The target was a DUF4160 domain-containing protein from the Bacteroidota/Chlorobiota group.

Target sequence: MPTVFEILGYRFFFYSNESNEPIHVHVEKGDAEAKIWMNPILEQYAYGFKSRERKEIIKLAKENSDKIIKSWNEHFKK

Starting nanobody (VHH), numbered sequentially along the chain: QVQLQESGGGLVQAGGSLRLSCTVSGRTASIKSMGWFRQAAGKGREFVAAMNTIDGRTYHTDSVKGRFTISKDSAKNTMYLQMNSLKPEDTAVYYCAHSRHYELQYMDQDDLNWGQGTQVTVSS

Predicted structure:
């Protein structure tokens, strides 16, 4: 499951076989995991994250959207 | 750490039903998703059904939708695959799998934790 980047203890990554889904990113920290759609940027789920962390994750996804989209296209050849 | 034991496979006529069981033991708190995969002779292992064990959301591959149902009995630490309206093309070894991630259906199969498999044979 390829890492896109890691910041503030959040690992932003893709599952290996998601090429048929709309562009999104997974975020993990410890046992917590979130799934964030990228177009538009929306939380699908966020298990184990606190409210502050969920807001921070969305902010980081927005700030790094160009990198996430570029990495998605590179990993899934889109 | 975590042990999986499948049961319930066997020989069945086309149109028949079987229920597969996967009993989980050990450190089950780490499990976030579970699922069933199958491997027909001479083919790769393919996804059948998955469950997010935390919220109970389920996913089924298109060829089994409406026929197969994944479910869980949390008191027994057992996941089931109810297989109805079986077809000869459902013949395969069925594997239980688990993961610490929530969507094991999209994971590399080498990153999953596998059971031993149970044979299902559907005769015409």

Everything said here about binding, structures and outcomes alike, was computed by structure prediction and not measured.

The first variant changed the starting nanobody by Glu103 to Arg and Asp111 to Gly, both in CDR3. What followed for predicted binding was impairment, and the starting design remained the running best. Glu103 had formed a salt bridge with the target's Lys35 and rested against the target's Tyr15 and Tyr45, although the target's Glu18 and Glu21 lay close by with the same charge. Asp111 had made only slight contact with the target's Met1. The variant's placement was too uncertain for new contacts to be read. Arginine would have brought a positive charge towards Lys35, which may have contributed, but the two substitutions were not separated.

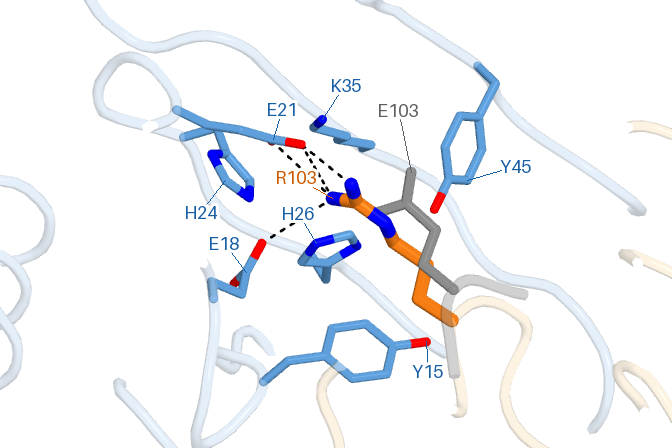
Close-up of Glu103 to Arg, with the old side chain in gray, the new one in orange and the target's Tyr15, Glu18, Glu21, His24, His26, Lys35 and Tyr45 in blue. These views use one predicted model apiece and draw its polar contacts as dashes; a bond that most other predictions lack is treated as absent in the text.

The next variant carried Ile31 to Val in CDR1 and His101 to Tyr in CDR3. Its predicted grip on the target was tighter than before, and it became the running best. Residue 31 had no steady contact with the target before or after. His101 had lain against the target's Met1, Phe13 and Tyr15 and hydrogen-bonded to its Glu28; Tyr101 kept the three hydrophobic and aromatic neighbours and rested against Glu28 as well. A larger aromatic ring probably suited this mostly greasy patch, though the pair was tested only together.

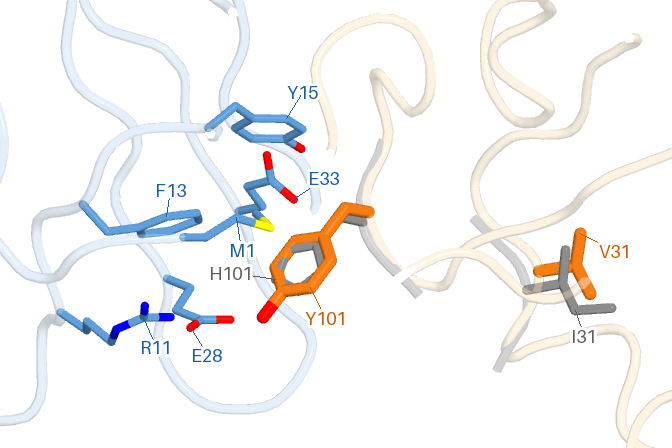
Close-up of His101 to Tyr and Ile31 to Val, with the target's Met1, Arg11, Phe13, Tyr15, Glu28 and Glu33.

Ile54 to Met in CDR2 was then combined with Asp111 to Ile in CDR3. Predicted binding with this pair worsened greatly, and the running best was kept. Ile54 had lain against the ring of the target's Tyr47, while Asp111 had only brushed the target's Met1. The model gave no dependable placement for the variant. Both replacements were hydrophobic, and the earlier contacts alone do not explain so large a loss.

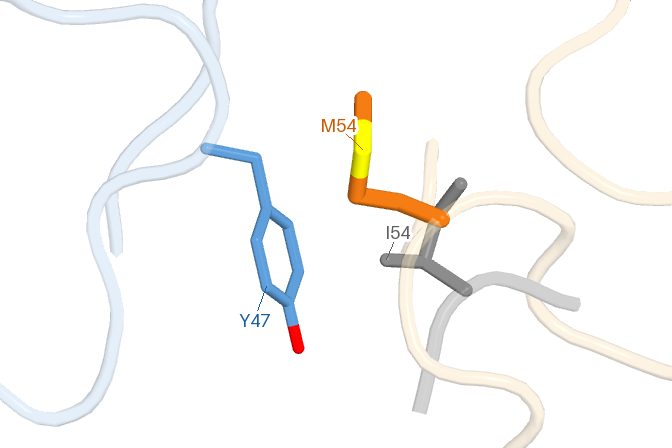
Close-up of Ile54 to Met, with the target's Tyr47.

Two CDR3 substitutions followed, Tyr101 to Arg and Asp108 to Asn. Once they were introduced, the nanobody became a weaker binder by prediction, and neither was carried forward. Arg101 still lay against the target's Met1, Phe13 and Tyr15 and gained salt bridges with its Glu28 and Glu33, but it also sat near the target's Arg11. Elsewhere, the nanobody's Arg100 lost its own salt bridge with Glu28, and Met107 lost its contact with Met1. Residue 108 touched the target's Ser16 and Asn17 lightly in both forms. The new attractions were perhaps offset by repulsion from Arg11 and by the contacts given up nearby.

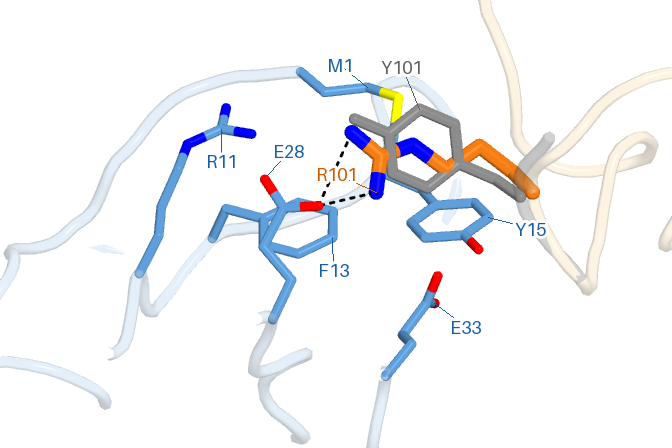
Close-up of Tyr101 to Arg, with the target's Met1, Arg11, Phe13, Tyr15, Glu28 and Glu33.

Glu103 to Arg was tried again, this time with Met107 to Val, also in CDR3. Binding to the target dropped sharply, per the model, and the running best stood. Glu103 had kept its salt bridge with the target's Lys35. Met107 had rested on the target's Met1 and Tyr15, while its backbone hydrogen-bonded to Asn17. The variant had no trustworthy placement. Reversing the charge opposite Lys35 was again a plausible cause, but the shorter side chain at 107 could have contributed too.

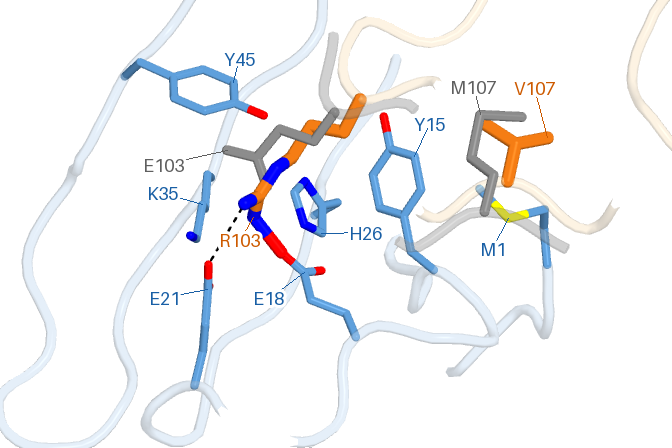
Close-up of Glu103 to Arg and Met107 to Val, with the target's Met1, Tyr15, Glu18, Glu21, His26, Lys35 and Tyr45.

A single CDR1 substitution came next, Lys32 to Arg. What followed for predicted binding was no net effect, and the running best was retained. Lys32 had made no steady contact with the target, whereas the side chain of Arg32 hydrogen-bonded to the backbone of the target's Asp31. At the same time, Ile54 in CDR2 lost its contact with the target's Tyr47. The polar gain and the hydrophobic loss may have cancelled.

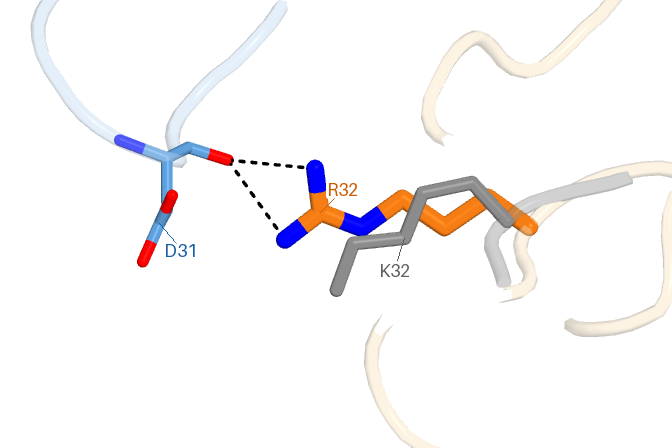
Close-up of Lys32 to Arg, with the target's Asp31.

Neighbouring CDR3 tyrosines were then replaced together, Tyr101 to Asn and Tyr102 to Asn. This variant's predicted grip on the target was much looser than before, so both tyrosines stayed. Tyr101 had covered the target's Met1, Phe13, Tyr15 and Glu28. Tyr102 had lain against its Glu33 and Tyr47, with a backbone hydrogen bond to Tyr15. The predicted placement of the variant was unreliable. Asparagine is small and polar, and probably could not replace the contact area of two aromatic rings.

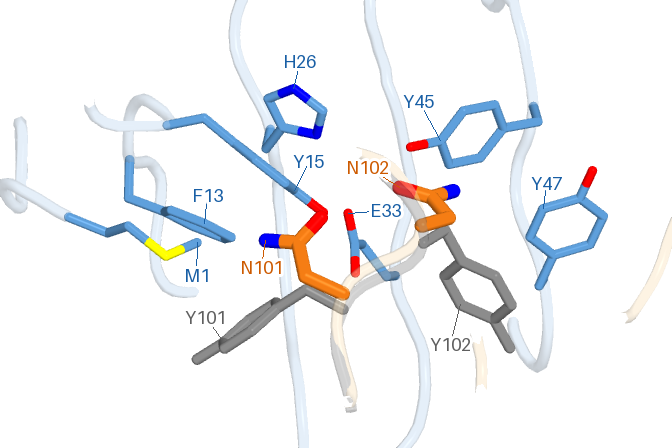
Close-up of Tyr101 to Asn and Tyr102 to Asn, the variant laid onto the earlier design's pose, with the target's Met1, Phe13, Tyr15, His26, Glu33, Tyr45 and Tyr47.

Tyr106 to Arg and Asp110 to Gly, both in CDR3, were introduced together. Predicted binding with them improved, and the variant became the running best. Tyr106 had rested against the target's Tyr15, Asn17, Glu18 and Glu21, with a hydrogen bond to Glu21. Arg106 preserved the backbone pairing with the target's Ser16 and Asn17, formed a salt bridge with Glu21 and hydrogen-bonded to His24, His26 and the backbone of Asn17, despite lying near Lys35. Glu103 also gained a hydrogen bond to the target's Tyr45. Residue 110 had no steady contact in either form. A positive, multiply hydrogen-bonding side chain seemed to suit this acidic and polar pocket, although glycine's share was not isolated.

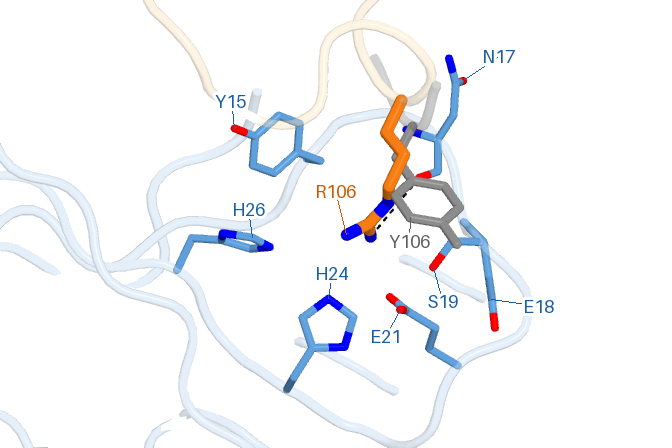
Close-up of Tyr106 to Arg, with the target's Tyr15, Asn17, Glu18, Ser19, Glu21, His24 and His26.

Arg106 to Gln was tested alone. Once it was introduced, the nanobody became a weaker binder in the model, and Arg106 was kept. Gln106 held the backbone pairing with the target's Ser16 and Asn17 and a hydrogen bond to Glu21, but the salt bridge and the hydrogen bonds to His24 and His26 were gone. Glutamine is polar but uncharged, so the loss of charge probably mattered here.

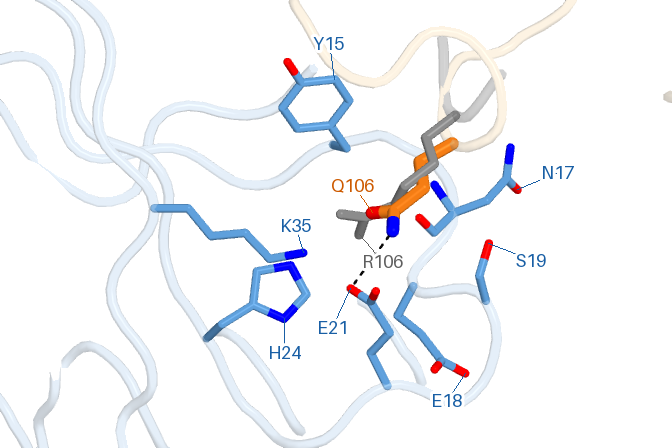
Close-up of Arg106 to Gln, with the target's Tyr15, Asn17, Glu18, Ser19, Glu21, His24 and Lys35.

The following variant paired Asn52 to Asp in CDR2 with Arg106 to Leu in CDR3. Binding to the target dropped heavily, per the model, and the running best was unchanged. Asn52 had made only slight contact with the target's Tyr47, whereas Arg106 had held the salt bridge with Glu21 and the polar contacts around it. No reliable placement was obtained. Leucine can offer neither charge nor side-chain hydrogen bonds, a likely handicap, but the effect of Asp52 remained unknown.

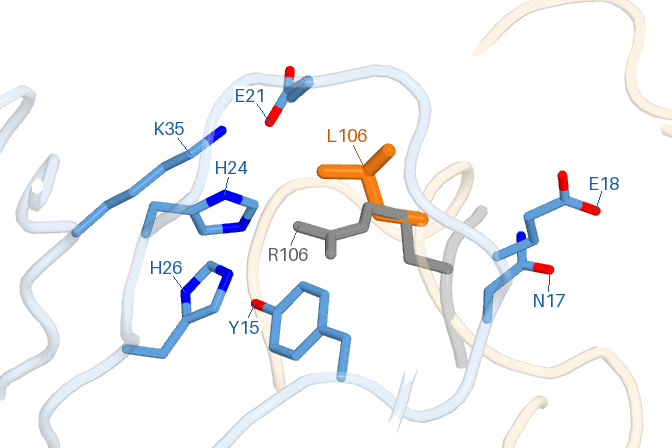
Close-up of Arg106 to Leu, with the target's Tyr15, Asn17, Glu18, Glu21, His24, His26 and Lys35.

Glu103 to Lys was then made by itself. What followed for predicted binding was severe impairment, and Glu103 was retained. In the running best, Glu103 had bridged to the target's Lys35, hydrogen-bonded to its Tyr45 and rested on its Tyr15. Lys103 instead formed salt bridges with the target's Glu18 and Glu21 and lay near Lys35. The nanobody's Arg106 meanwhile lost its salt bridge with Glu21 and its hydrogen bond to His24. The new lysine probably competed with Arg106 for the same acidic partner while facing a like charge.

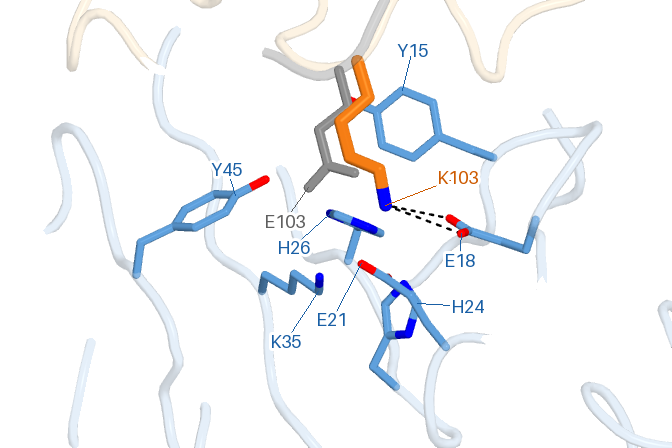
Close-up of Glu103 to Lys, with the target's Tyr15, Glu18, Glu21, His24, His26, Lys35 and Tyr45.

Another single substitution at this position was Glu103 to Gln. The variant's predicted grip on the target was far looser than before, and the running best stood. Gln103 preserved the contact with the target's Tyr15 and the backbone hydrogen bond to it, but lost both the salt bridge with Lys35 and the hydrogen bond to Tyr45. Because glutamine is close to glutamate in size, the missing negative charge was the likeliest reason.

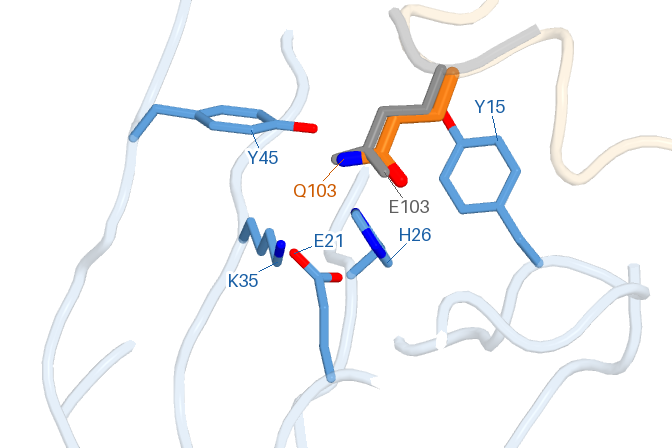
Close-up of Glu103 to Gln, with the target's Tyr15, Glu21, His26, Lys35 and Tyr45.

Tyr101 to Ile and Glu103 to Ala were combined next. Predicted binding with the two worsened greatly, and neither was adopted. Tyr101 had by then gained a hydrogen bond to the target's Glu28 besides its contacts with Met1, Phe13 and Tyr15, and Glu103 had held Lys35 and Tyr45. The variant could not be placed with confidence. Isoleucine lacks the ring and hydroxyl of tyrosine, and alanine lacks the charge of glutamate; either loss could have contributed.

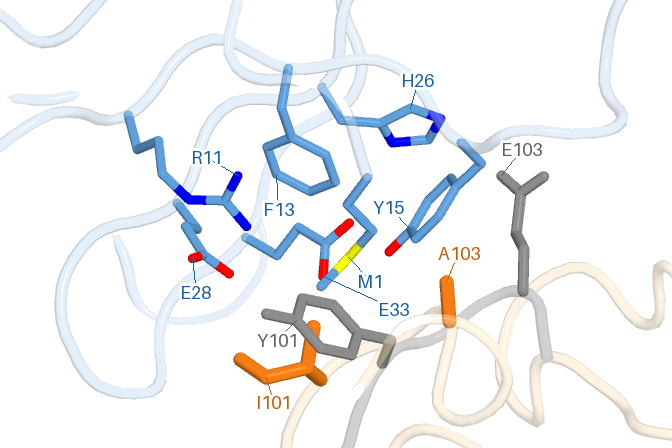
Close-up of Tyr101 to Ile and Glu103 to Ala, with the target's Met1, Arg11, Phe13, Tyr15, His26, Glu28 and Glu33.

Tyr102 to Ile was a single CDR3 substitution. Once it was introduced, the nanobody became a tighter binder by prediction, and the variant became the running best. Tyr102 had lain against the target's Glu33 and Tyr47. Ile102 kept both and added Tyr45, while its backbone hydrogen-bonded to Glu33 as well as Tyr15. Asn52 in CDR2 also gained a hydrogen bond to Tyr47. A compact hydrophobic side chain probably suited the two target tyrosines better than a third ring.

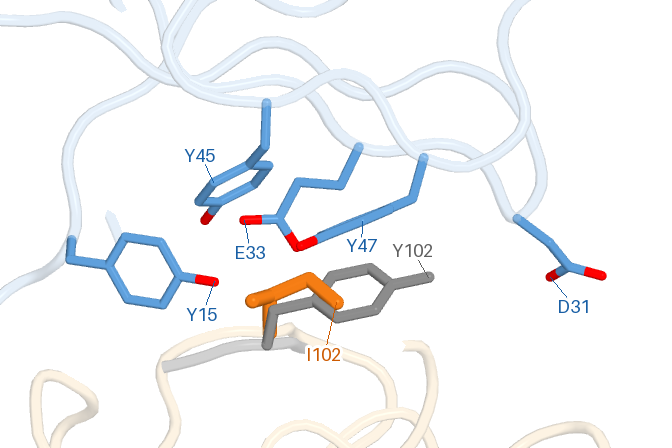
Close-up of Tyr102 to Ile, with the target's Tyr15, Asp31, Glu33, Tyr45 and Tyr47.

Tyr101 to Phe was paired with Glu103 to Met. Binding to the target dropped sharply, per the model, and the running best was kept. Phe101 touched the same target residues as Tyr101 but lost the hydrogen bond to Glu28. Met103 still rested on the target's Tyr15, yet lost the salt bridge with Lys35 and the hydrogen bond to Tyr45. Lys32 gained contacts with the target's Asp31, but Asn52 lost its hydrogen bond to Tyr47. The missing charge at 103 was probably important, as with glutamine, though the share due to phenylalanine could not be told.

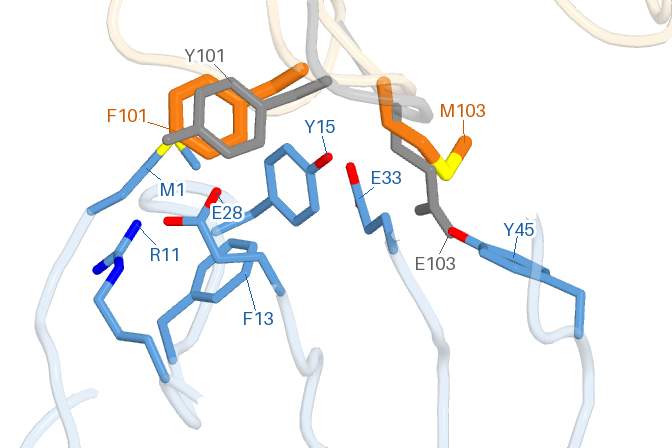
Close-up of Tyr101 to Phe and Glu103 to Met, with the target's Met1, Arg11, Phe13, Tyr15, Glu28, Glu33 and Tyr45.

The last variant changed the nanobody by Ile54 to Leu in CDR2 and Tyr101 to Trp in CDR3. What followed for predicted binding was impairment, and the running best was not replaced. Leu54 still lay against the target's Tyr47, and Trp101 still covered Met1, Phe13, Tyr15 and Glu28. The hydrogen bond from residue 101 to Glu28 was lost, however, as was that from Asn52 to Tyr47. Those polar losses may account for the result, but the substitutions were not separated.

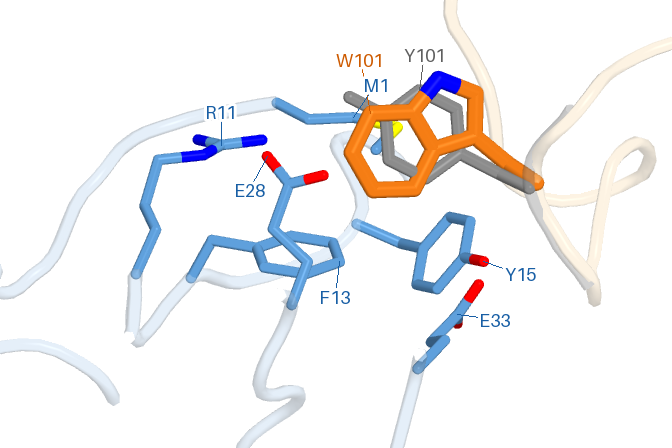
Close-up of Tyr101 to Trp, with the target's Met1, Arg11, Phe13, Tyr15, Glu28 and Glu33.

The best design overall was therefore the Tyr102 to Ile variant, which also carried Val31, Tyr101, Arg106 and Gly110. It was predicted to bind far better than the starting nanobody.

Final design: QVQLQESGGGLVQAGGSLRLSCTVSGRTASVKSMGWFRQAAGKGREFVAAMNTIDGRTYHTDSVKGRFTISKDSAKNTMYLQMNSLKPEDTAVYYCAHSRYIELQRMDQGDLNWGQGTQVTVSS

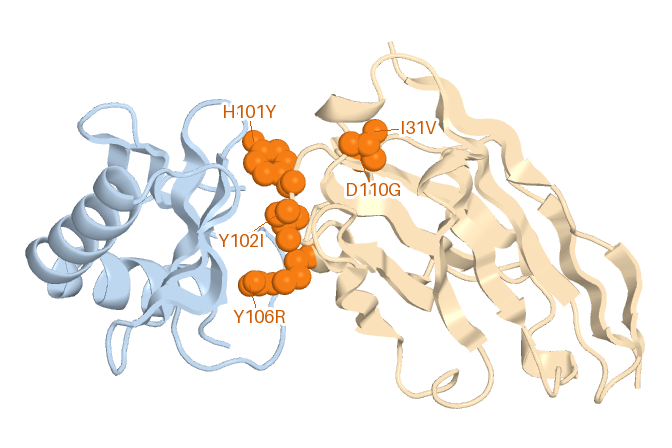
The whole final complex, with the target in pale blue, the binder in pale orange and the side chains that differ from the start as orange spheres.

Taken together, the predictions favored a CDR3 loop whose side chains matched a patchwork of charged and aromatic surface on the target. Position 103 called for glutamate, facing the target's Lys35 and Tyr45. Lysine and glutamine each failed there alone in the model, and arginine, alanine and methionine fared no better in combinations. Position 106 favored arginine, which met Glu21, His24 and His26; glutamine alone was predicted to be weaker, and leucine fell far behind in a pair.

Position 101 favored tyrosine, which joined an aromatic surface for Met1, Phe13 and Tyr15 to a hydrogen bond with Glu28. Every replacement tried there came with a partner, so that preference is less certain. Position 102 favored isoleucine against Tyr45 and Tyr47, whereas asparagine was part of a much weaker pair. In CDR2, Ile54 and Asn52 supported the contact with Tyr47, and changes to either came only in weaker pairs. The predictions advised against placing positive charge opposite Lys35, removing the charge at 103 or 106, or trading the hydrophobic contacts at 101 and 102 for small polar side chains.